# Side-chain replacements in a minibinder against glucose-specific enzyme IIA

The binder covered a surface of mixed chemistry on the glucose-specific phosphotransferase enzyme IIA component from Actinomycetes. Strands bearing histidines and aliphatic side chains formed part of this site, and neighboring helices and loops added further nonpolar groups and several aspartates. The 71-residue minibinder met them with its second and third helices.

Target sequence: MSVAVLAPVSGRVVPLTEVGDPVFAQSIVGPGIAVEPADEATEAVAPVDGVVAALHPHAFVVTSPTGVSVLVHLGIDTVRLKGEGFALHVVKGETVRAGQRLVDWSPPAVRAAGFAAVCPVIALDAAPEALRMARDAGTVSVGAELFSWSGG

Starting binder sequence: SRARRVRAVREARERIYRRYRPETPSDRAKIEIVDEALLHRAAAAPDDSDAEPNVRLLEAVGRVYAARRRR

The two are predicted to dock like this:
């Protein structure tokens, strides 16, 4: 039984190794992939059904009932924006469905402020062999499958 | 027990701050996000689960940022 992990934003799929933060680029917290968001990717959605285990303007974690925790980080170093330009639509601890809007933001505004807008999507602490990549290049619509996770 | 697992994760976070001293807001924020997710997992885990994998993940994040600073 596997869990599909959906693109939280539309855009171009990029390898984690190209992300400009070593925790993501070296897969220290888990394997996954990143999305360089399209300018219009202004709604970040839940990548899996589950509970919002962590929630900040610039990043969130949803933990599925099956046990996978998926981290989505909106841009790099974007905590320095102190929430400006981000609007939350849920609260920590809330149950959400895959594809449900969680955060409004602006990729162009993040870039204009001098930050990379790329969004890592990480299966926290998962074994790399537990992921099956649906894609490793090209563009993706919000809600399309990025990869699946098989427990164990 | 659940309380013991949650306490172990919190203690690991404190050790990371003491030992690695993450200096930038970005590094601290990533540790905190991972910590929150791991605390949630520790609280929900079956009683016979242990905190060691969660503690090791937090320590790995801290080591990466400490290595950047020593450069």
């Amino acid at each position: 039984m596997s869990v599909a992990v959906l693109a939280p934003v539309s855009g171009r799929v990029v390898p984690l190794t190209e992300v400009g933060d070593p925790v993501f680029a070296q897969s220290i917290v888990g394997p996954g992939i990143a999305v360089e968001p399209a300018d219009e990717a202004t709604e970040a959605v839940a990548p899996v059904d589950g509970v919002v285990a962590a929630l900040h303007p610039h990043a969130f974690v949803v933990t599925s009932p099956t046990g996978v925790s998926v981290l989505v980080h909106l841009g790099i170093d974007t905590v320095r924006l102190k929430g400006e330009g981000f609007a939350l639509h849920v609260v920590k601890g809330e149950t959400v469905r895959a594809g449900q809007r969680l955060v409004d933001w602006s990729p162009p505004a993040v870039r204009a402020a001098g930050f990379a807008a790329v969004c890592p999507v990480i299966a926290l602490d998962a074994a790399p062999e537990a992921l099956r990549m649906a894609r490793d290049a090209g563009t993706v619509s919000v809600g399309a499958e990025l990869f699946s996770w098989s427990g164990g | 027990s659940r309380a013991r697992r949650v306490r172990a994760v919190r203690e690991a976070r404190e050790r990371i701050y003491r030992r690695y001293r993450p200096e930038t807001p970005s590094d601290r924020a990533k540790i905190e996000i991972v910590d929150e997710a791991l605390l949630h997992r520790a609280a929900a885990a079956p009683d016979d689960s242990d905190a060691e994998p969660n503690v090791r993940l937090l320590e790995a994040v801290g080591r990466v940022y400490a290595a950047r600073r020593r450069r």

All structures and outcomes here were computed, and none came from an experiment. Each variant was compared with the parent sequence, meaning the best design up to that point, and its replacements were carried forward only where stated. Replaced residues always belong to the binder, and the residues they touch belong to the target.

## S26T and A60S

Ser26, in helix 2, lay against the target's Asp77 and hydrogen-bonded to it, while Ala60, in helix 3, only grazed Ile28. The calculation disfavored replacing the pair. The variant could not be placed reliably on the target, so neither replacement could be singled out as the cause.

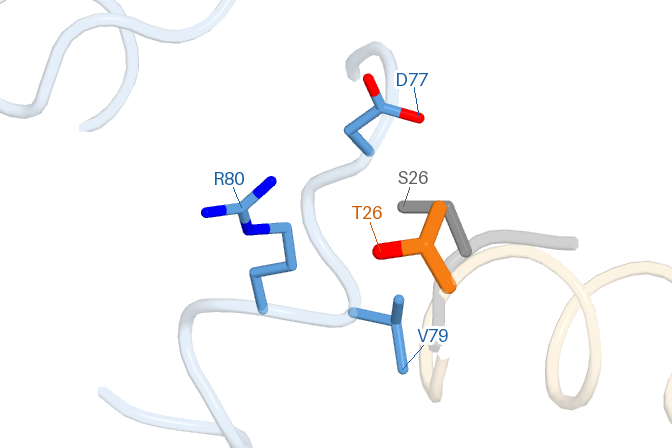
S26T beside target Asp77, Val79 and Arg80, with the old side chain in gray, the new one in orange and target residues in blue. Only one of the repeated predictions is pictured each time, with dashes for its possible hydrogen bonds; the text goes by what most predictions agree on, which may be fewer bonds.

## H40I

His40, in helix 2, rested on Ala53 in a target strand. With isoleucine there, the design was much less likely to bind, by the model. No dependable complex emerged, but a flat, polar ring may suit this surface better than a branched aliphatic group.

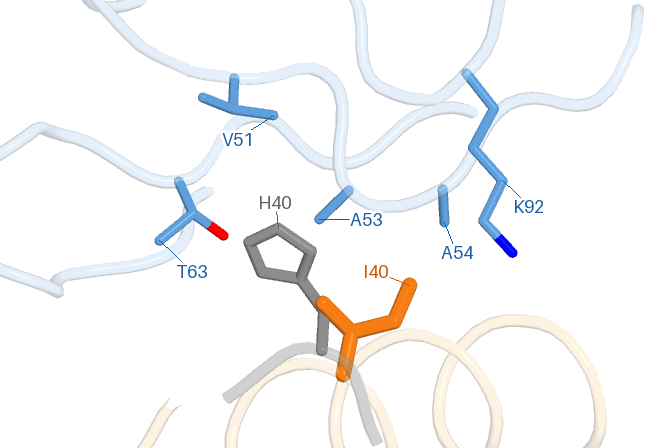
H40I with target Val51, Ala53, Ala54, Thr63 and Lys92.

## A29D

Ala29, in helix 2, touched the target's Val79. The calculation favored aspartate, and A29D entered the parent sequence. Asp29 kept the Val79 contact, lay against His58 and hydrogen-bonded to both His58 and His73. A carboxylate can accept hydrogen bonds from histidines, as a methyl group cannot, which probably explained the gain.

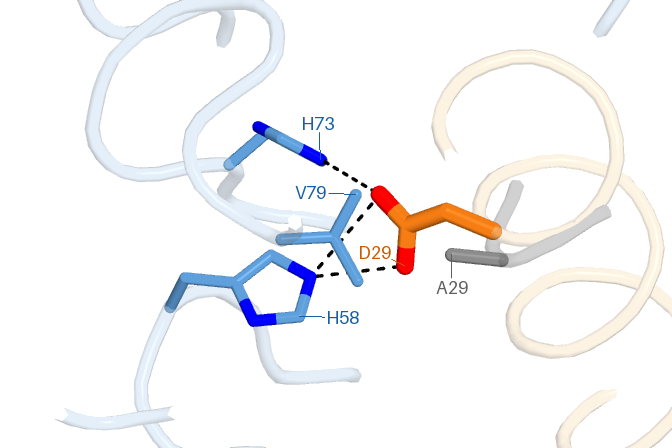
A29D with target His58, His73 and Val79.

## S26R and E36V

Ser26 was hydrogen-bonded to the target's Asp77. Farther along helix 2, Glu36 touched Ala54, hydrogen-bonded to His56 and formed a salt bridge with Lys92. The double replacement was strongly disfavored by the calculation, and its position on the target was uncertain. Arginine may have been too large and valine could not reproduce glutamate's polar bonds, but these effects were not separated.

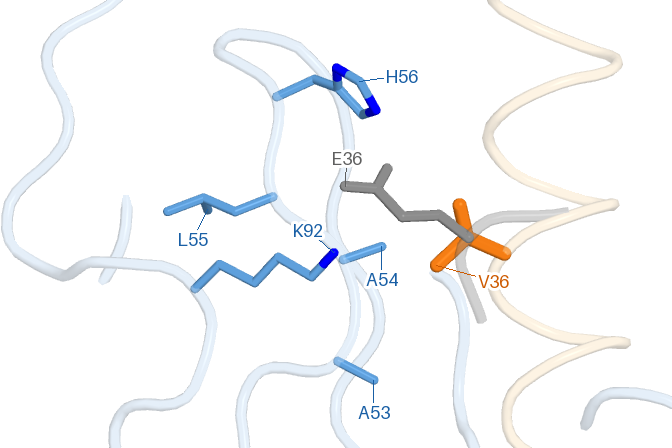
E36V with target Ala53, Ala54, Leu55, His56 and Lys92.

## V34I

Val34, in helix 2, scarcely reached the target's Val29 and Leu71. By the model, isoleucine made binding more likely, and it was carried forward. Ile34 settled against target Val29, suggesting that its extra carbon closed a small nonpolar gap.

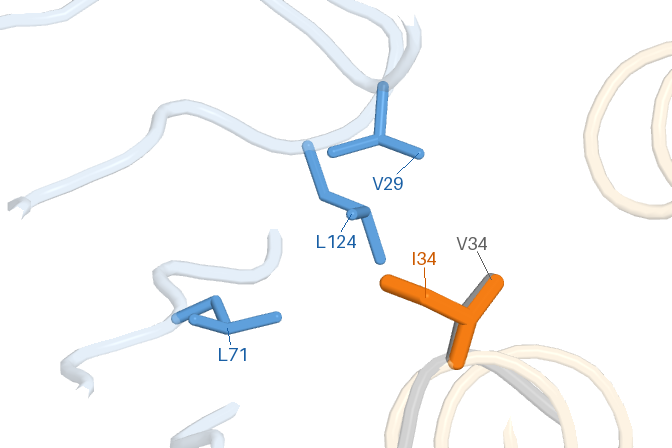
V34I with target Val29, Leu71 and Leu124.

## K30T and A60L

Lys30, in helix 2, formed a salt bridge with the target's Asp21 and leaned on Phe24, while Ala60 just brushed Ile28. This variant was less likely to bind, by the model. Thr30 made only glancing contacts, Leu60 gained no firmer hold on Ile28, and binder Asp29 exchanged its hydrogen bond to target His73 for one to His56. Lost contact at position 30 was a plausible cause, although A60L may have contributed.

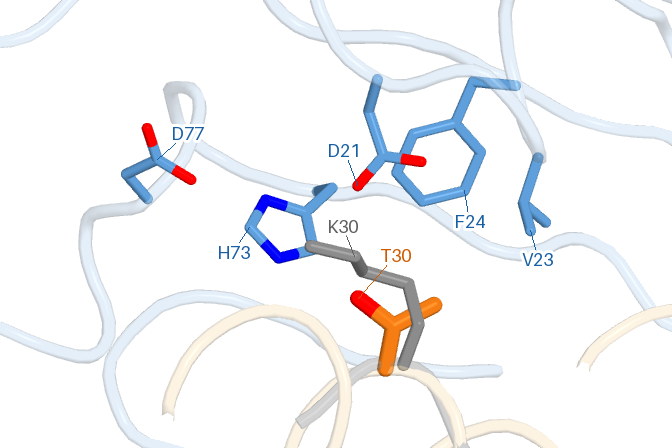
K30T with target Asp21, Val23, Phe24, His73 and Asp77.

## R41L

Arg41, in helix 2, formed a salt bridge with Asp125 in a target loop. Leucine was heavily disfavored by the calculation. It lost Asp125 and only skimmed Thr63 and Ser69, so the binder apparently gave up a useful positive charge for little packing in return.

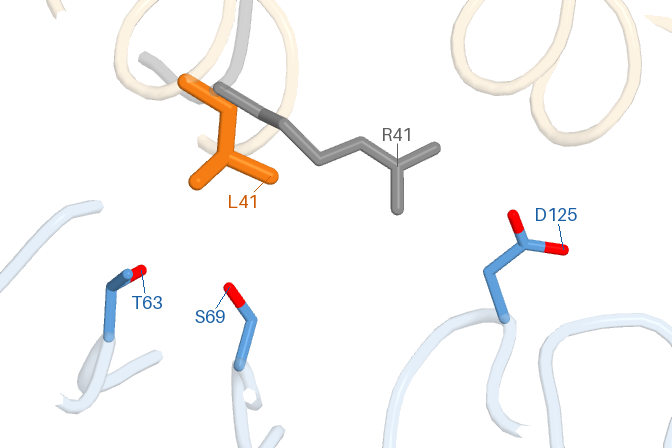
R41L with target Thr63, Ser69 and Asp125.

## D29P and R68M

Asp29 engaged the target's His58, His73 and Val79, and Arg68, in helix 3, lay against Pro22. Together the replacements made binding far less likely, by the model, and left no trustworthy arrangement to inspect. Proline removes the carboxylate and can distort a helix, making it a reasonable suspect, but its share of the loss was unknown.

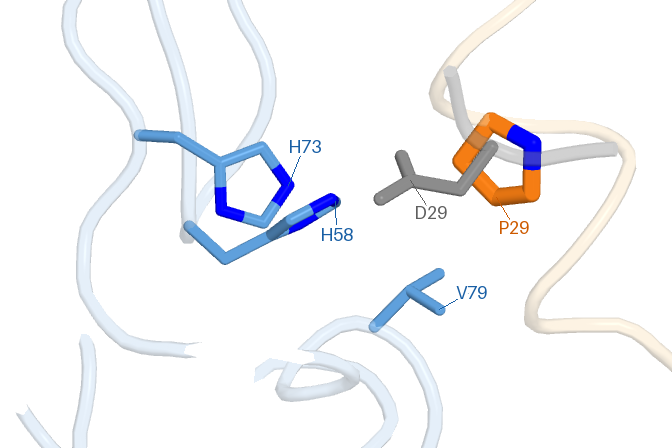
D29P with target His58, His73 and Val79.

## I33Q

Ile33, in helix 2, sat on the target's strands at His56, Ala59 and Leu71. The calculation disfavored glutamine by a wide margin. Its contacts could not be assigned with confidence, though burying a polar amide against this largely nonpolar patch was probably costly.

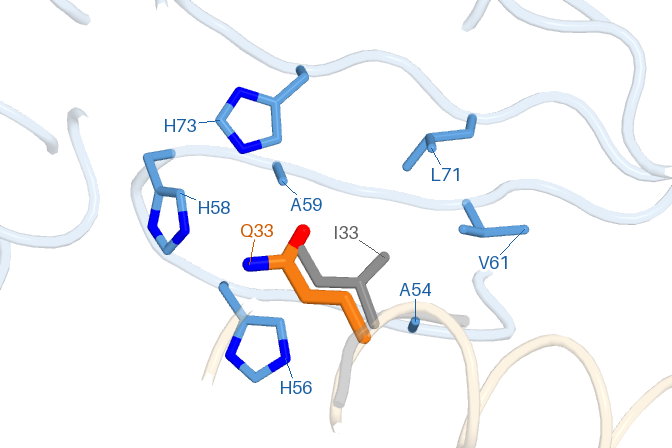
I33Q with target residues including His56, Ala59, Val61 and Leu71.

## A37M

Ala37, in helix 2, contacted the target's Val61. The methionine variant was about as likely to bind, by the model, and the parent sequence kept alanine. Met37 reached Ser69 and Leu124 as well as Val61, while binder Tyr65 lost its hydrogen bond to target Asp21. There seemed to be room for a longer side chain, but no net benefit.

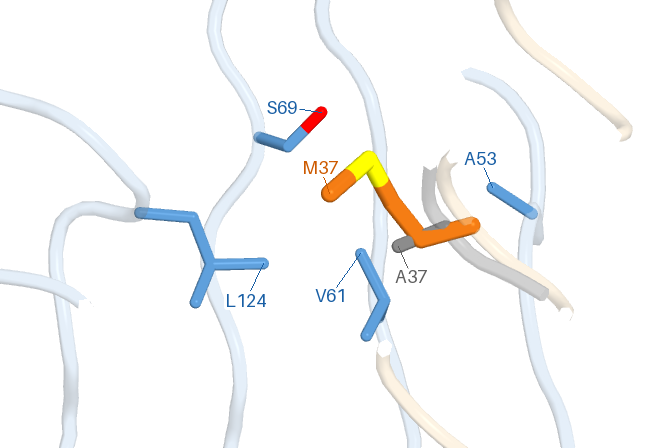
A37M with target Ala53, Val61, Ser69 and Leu124.

## S26H and D29L

Ser26 hydrogen-bonded to the target's Asp77, and Asp29 did so to His58 and His73. Replacing both was strongly disfavored by the calculation. No reliable binding geometry was found. Exchanging small polar groups for bulkier ones may have disrupted this end of helix 2, though the variant could not show which replacement mattered more.

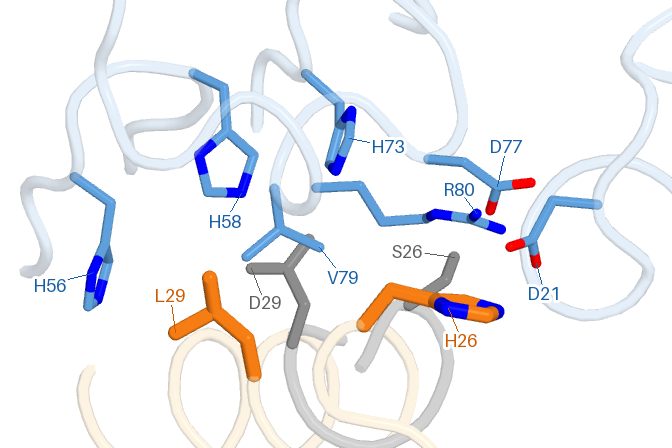
S26H and D29L with target residues including His58, His73, Asp77 and Val79.

## E36W

In the parent sequence, Glu36 lay against the target's Ala54 and His56 and hydrogen-bonded to the latter. Tryptophan left the design much less likely to bind, by the model. Its ring spread over Ala54, Leu55, His56 and Lys92, but the hydrogen bond was gone. Broader contact apparently could not substitute for an acidic group near a histidine and a lysine.

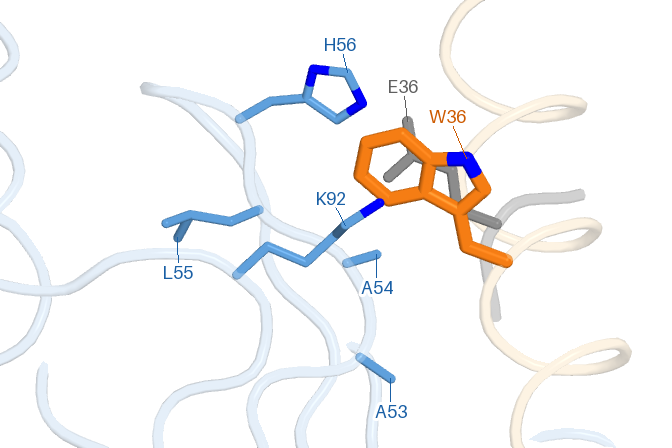
E36W with target Ala53, Ala54, Leu55, His56 and Lys92.

## D29L

Here only Asp29 was replaced, the partner of the target's His58, His73 and Val79. The calculation sharply disfavored leucine and gave no credible placement. This replacement alone was therefore enough for a large loss like that seen when it accompanied S26H. Leucine's side chain cannot hydrogen-bond to the histidines, and since alanine had been accommodated, its bulk probably also counted against it.

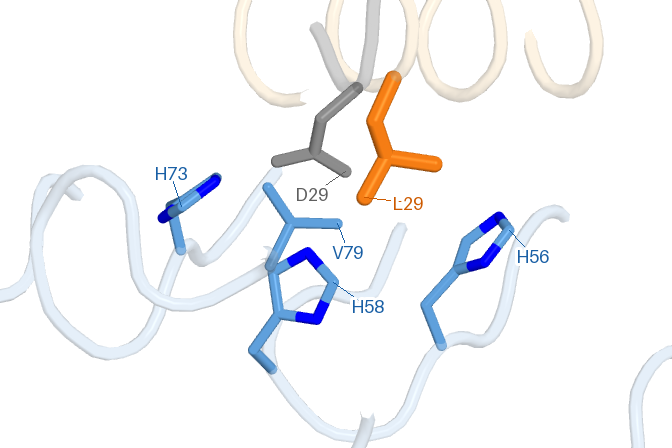
D29L with target His56, His58, His73 and Val79.

## K30L and I34V

Lys30 paired with the target's Asp21 and touched Phe24, while Ile34 rested on Val29. By the model, this variant was far more likely to bind, and it became the parent sequence. Leu30 nestled against Val23 and Phe24, Val34 made only light contact with Val29 and Leu124, and the binder's loop residue Asn54 gained a hydrogen bond to target Asp125.

Because I34V simply undid a previously favored replacement, the gain most likely came from K30L. Covering the nonpolar patch seemed to be worth more than the salt bridge, whereas the shorter threonine had provided neither.

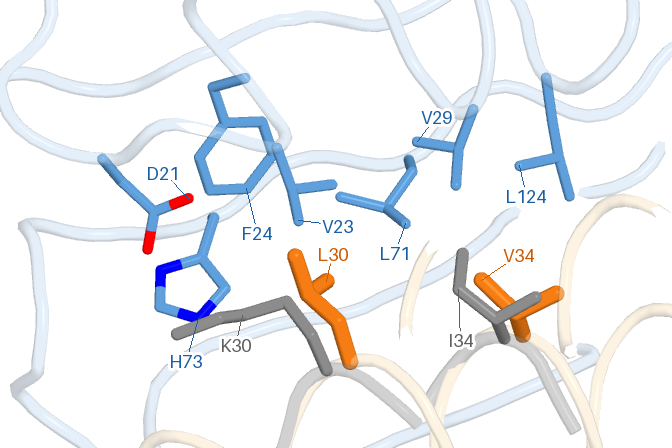
K30L and I34V with target residues including Asp21, Val23, Phe24 and Val29.

## E36T and Y65K

Glu36 touched the target's Ala54 and made polar bonds to His56 and Lys92. Tyr65, in helix 3, covered Asp21, Pro22 and Val23 and hydrogen-bonded to Asp21. The calculation strongly disfavored the combination. Thr36 retained only Ala54, while Lys65 kept Val23 and formed a salt bridge with Asp21. The new charge pair apparently did not offset the lost contacts, and either position could have been responsible.

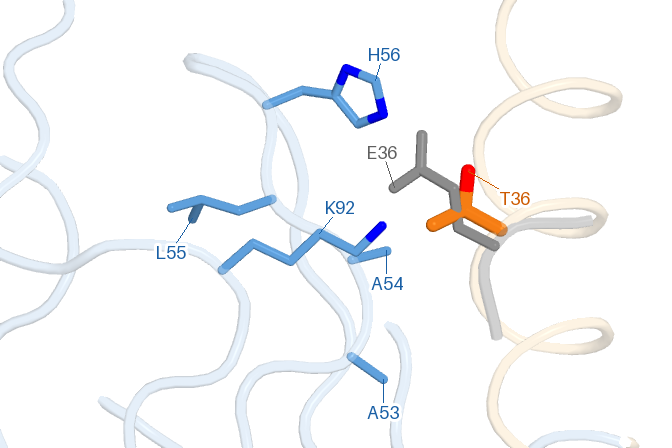
E36T with target Ala53, Ala54, Leu55, His56 and Lys92.

## I33V

Ile33 now rested on the target's Leu71. Valine was neither favored nor disfavored by the calculation, so isoleucine stayed. Val33 preserved the Leu71 contact. Set beside the glutamine variant, this suggested that nonpolar character mattered more here than exact size.

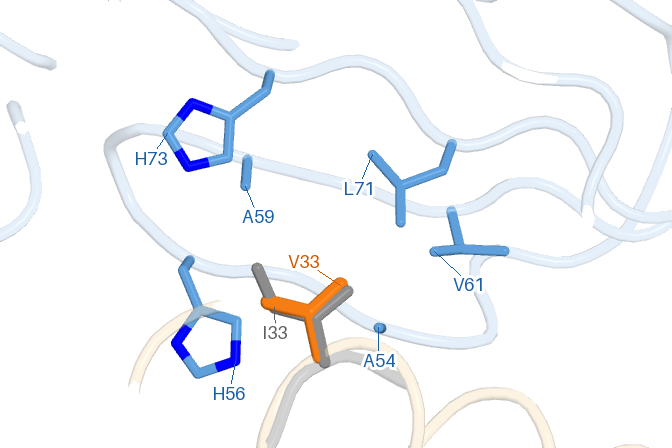
I33V with target residues including His56, Ala59, Val61 and Leu71.

## Y65L

Tyr65 lay across the target's Asp21, Pro22 and Val23, with a hydrogen bond to Asp21. Binding became much less likely with leucine, by the model. Leu65 touched only Val23, and elsewhere binder Asn54 lost target Asp125, although binder Arg68 gained a salt bridge to Asp21. Tyrosine probably suited this edge of the site by combining a broad ring with a hydrogen-bonding hydroxyl.

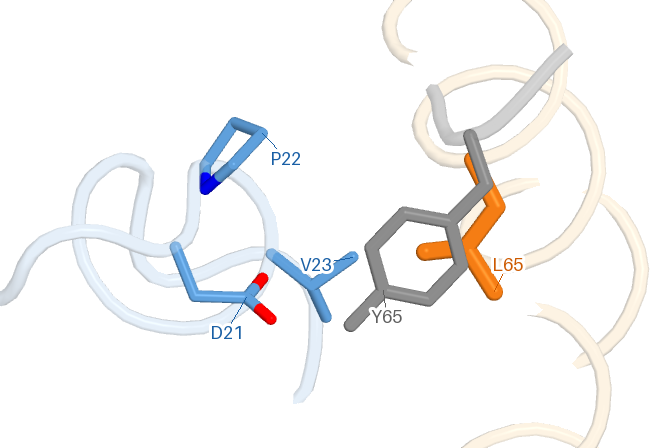
Y65L with target Asp21, Pro22 and Val23.

## S26H

Ser26 met the target through its hydrogen bond to Asp77. The calculation disfavored histidine, and serine was retained. His26 pressed against Asp77 but hydrogen-bonded to Asp21 instead. Nearby, binder Asp29 lost its packing against target His58 and its bond to His73, gaining one to His56. The larger ring may thus have disturbed its neighbor's fit among the histidines.

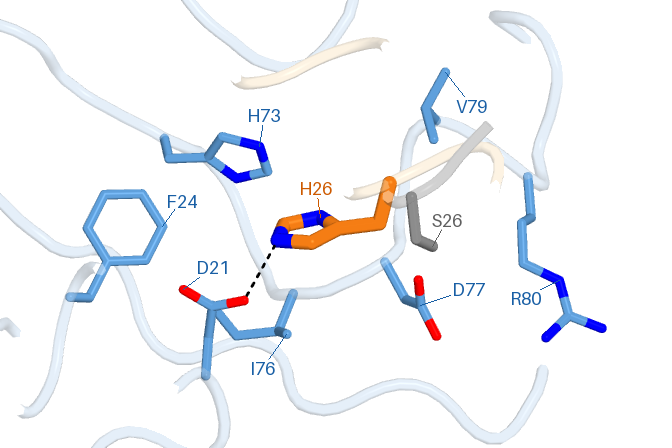
S26H with target residues including Asp21, His73 and Asp77.

## The highest-ranked design

The best design overall was the K30L and I34V variant. With position 34 back at valine, it differed from the start only by A29D and K30L. It was far more likely to bind than the starting design, by the model, and its interface was predicted with confidence.

Final binder sequence: SRARRVRAVREARERIYRRYRPETPSDRDLIEIVDEALLHRAAAAPDDSDAEPNVRLLEAVGRVYAARRRR

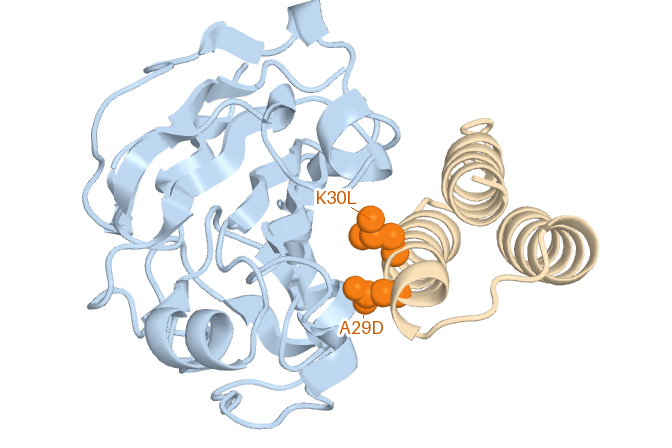
The whole final complex, with the target in pale blue, the binder in pale orange and the A29D and K30L side chains as orange spheres.

## What the predictions favored on this target

Along helix 2, the predictions favored side chains matched to the local chemistry of the target. At the polar sites, these were a small serine at binder position 26 for target Asp77, aspartate at 29 for His58 and His73, and glutamate at 36 for His56 and Lys92. Between them, leucine at 30 covered target Val23 and Phe24, and either isoleucine or valine at 33 served for Leu71. Histidine at 40 and arginine at 41 were each strongly preferred to the aliphatic alternative tried, although Arg41 was not among the final contacts. Position 37 accepted alanine or methionine. Isoleucine at 34 helped alongside Lys30 but was not tested with Leu30.

On helix 3, tyrosine was preferred at position 65, spanning target Asp21, Pro22 and Val23. Binder Val61, Val64 and Arg68 also lay against this stretch, but their individual contributions were not isolated.

The predictions argued against hydrophobic replacements for the acids at 29 and 36, a polar amide at 33, extra bulk at 26 and loss of the tyrosine at 65. Greater size or wider contact was not enough in itself: added hydrophobicity was favored where it met nonpolar target surface and disfavored where it displaced a well-matched polar group.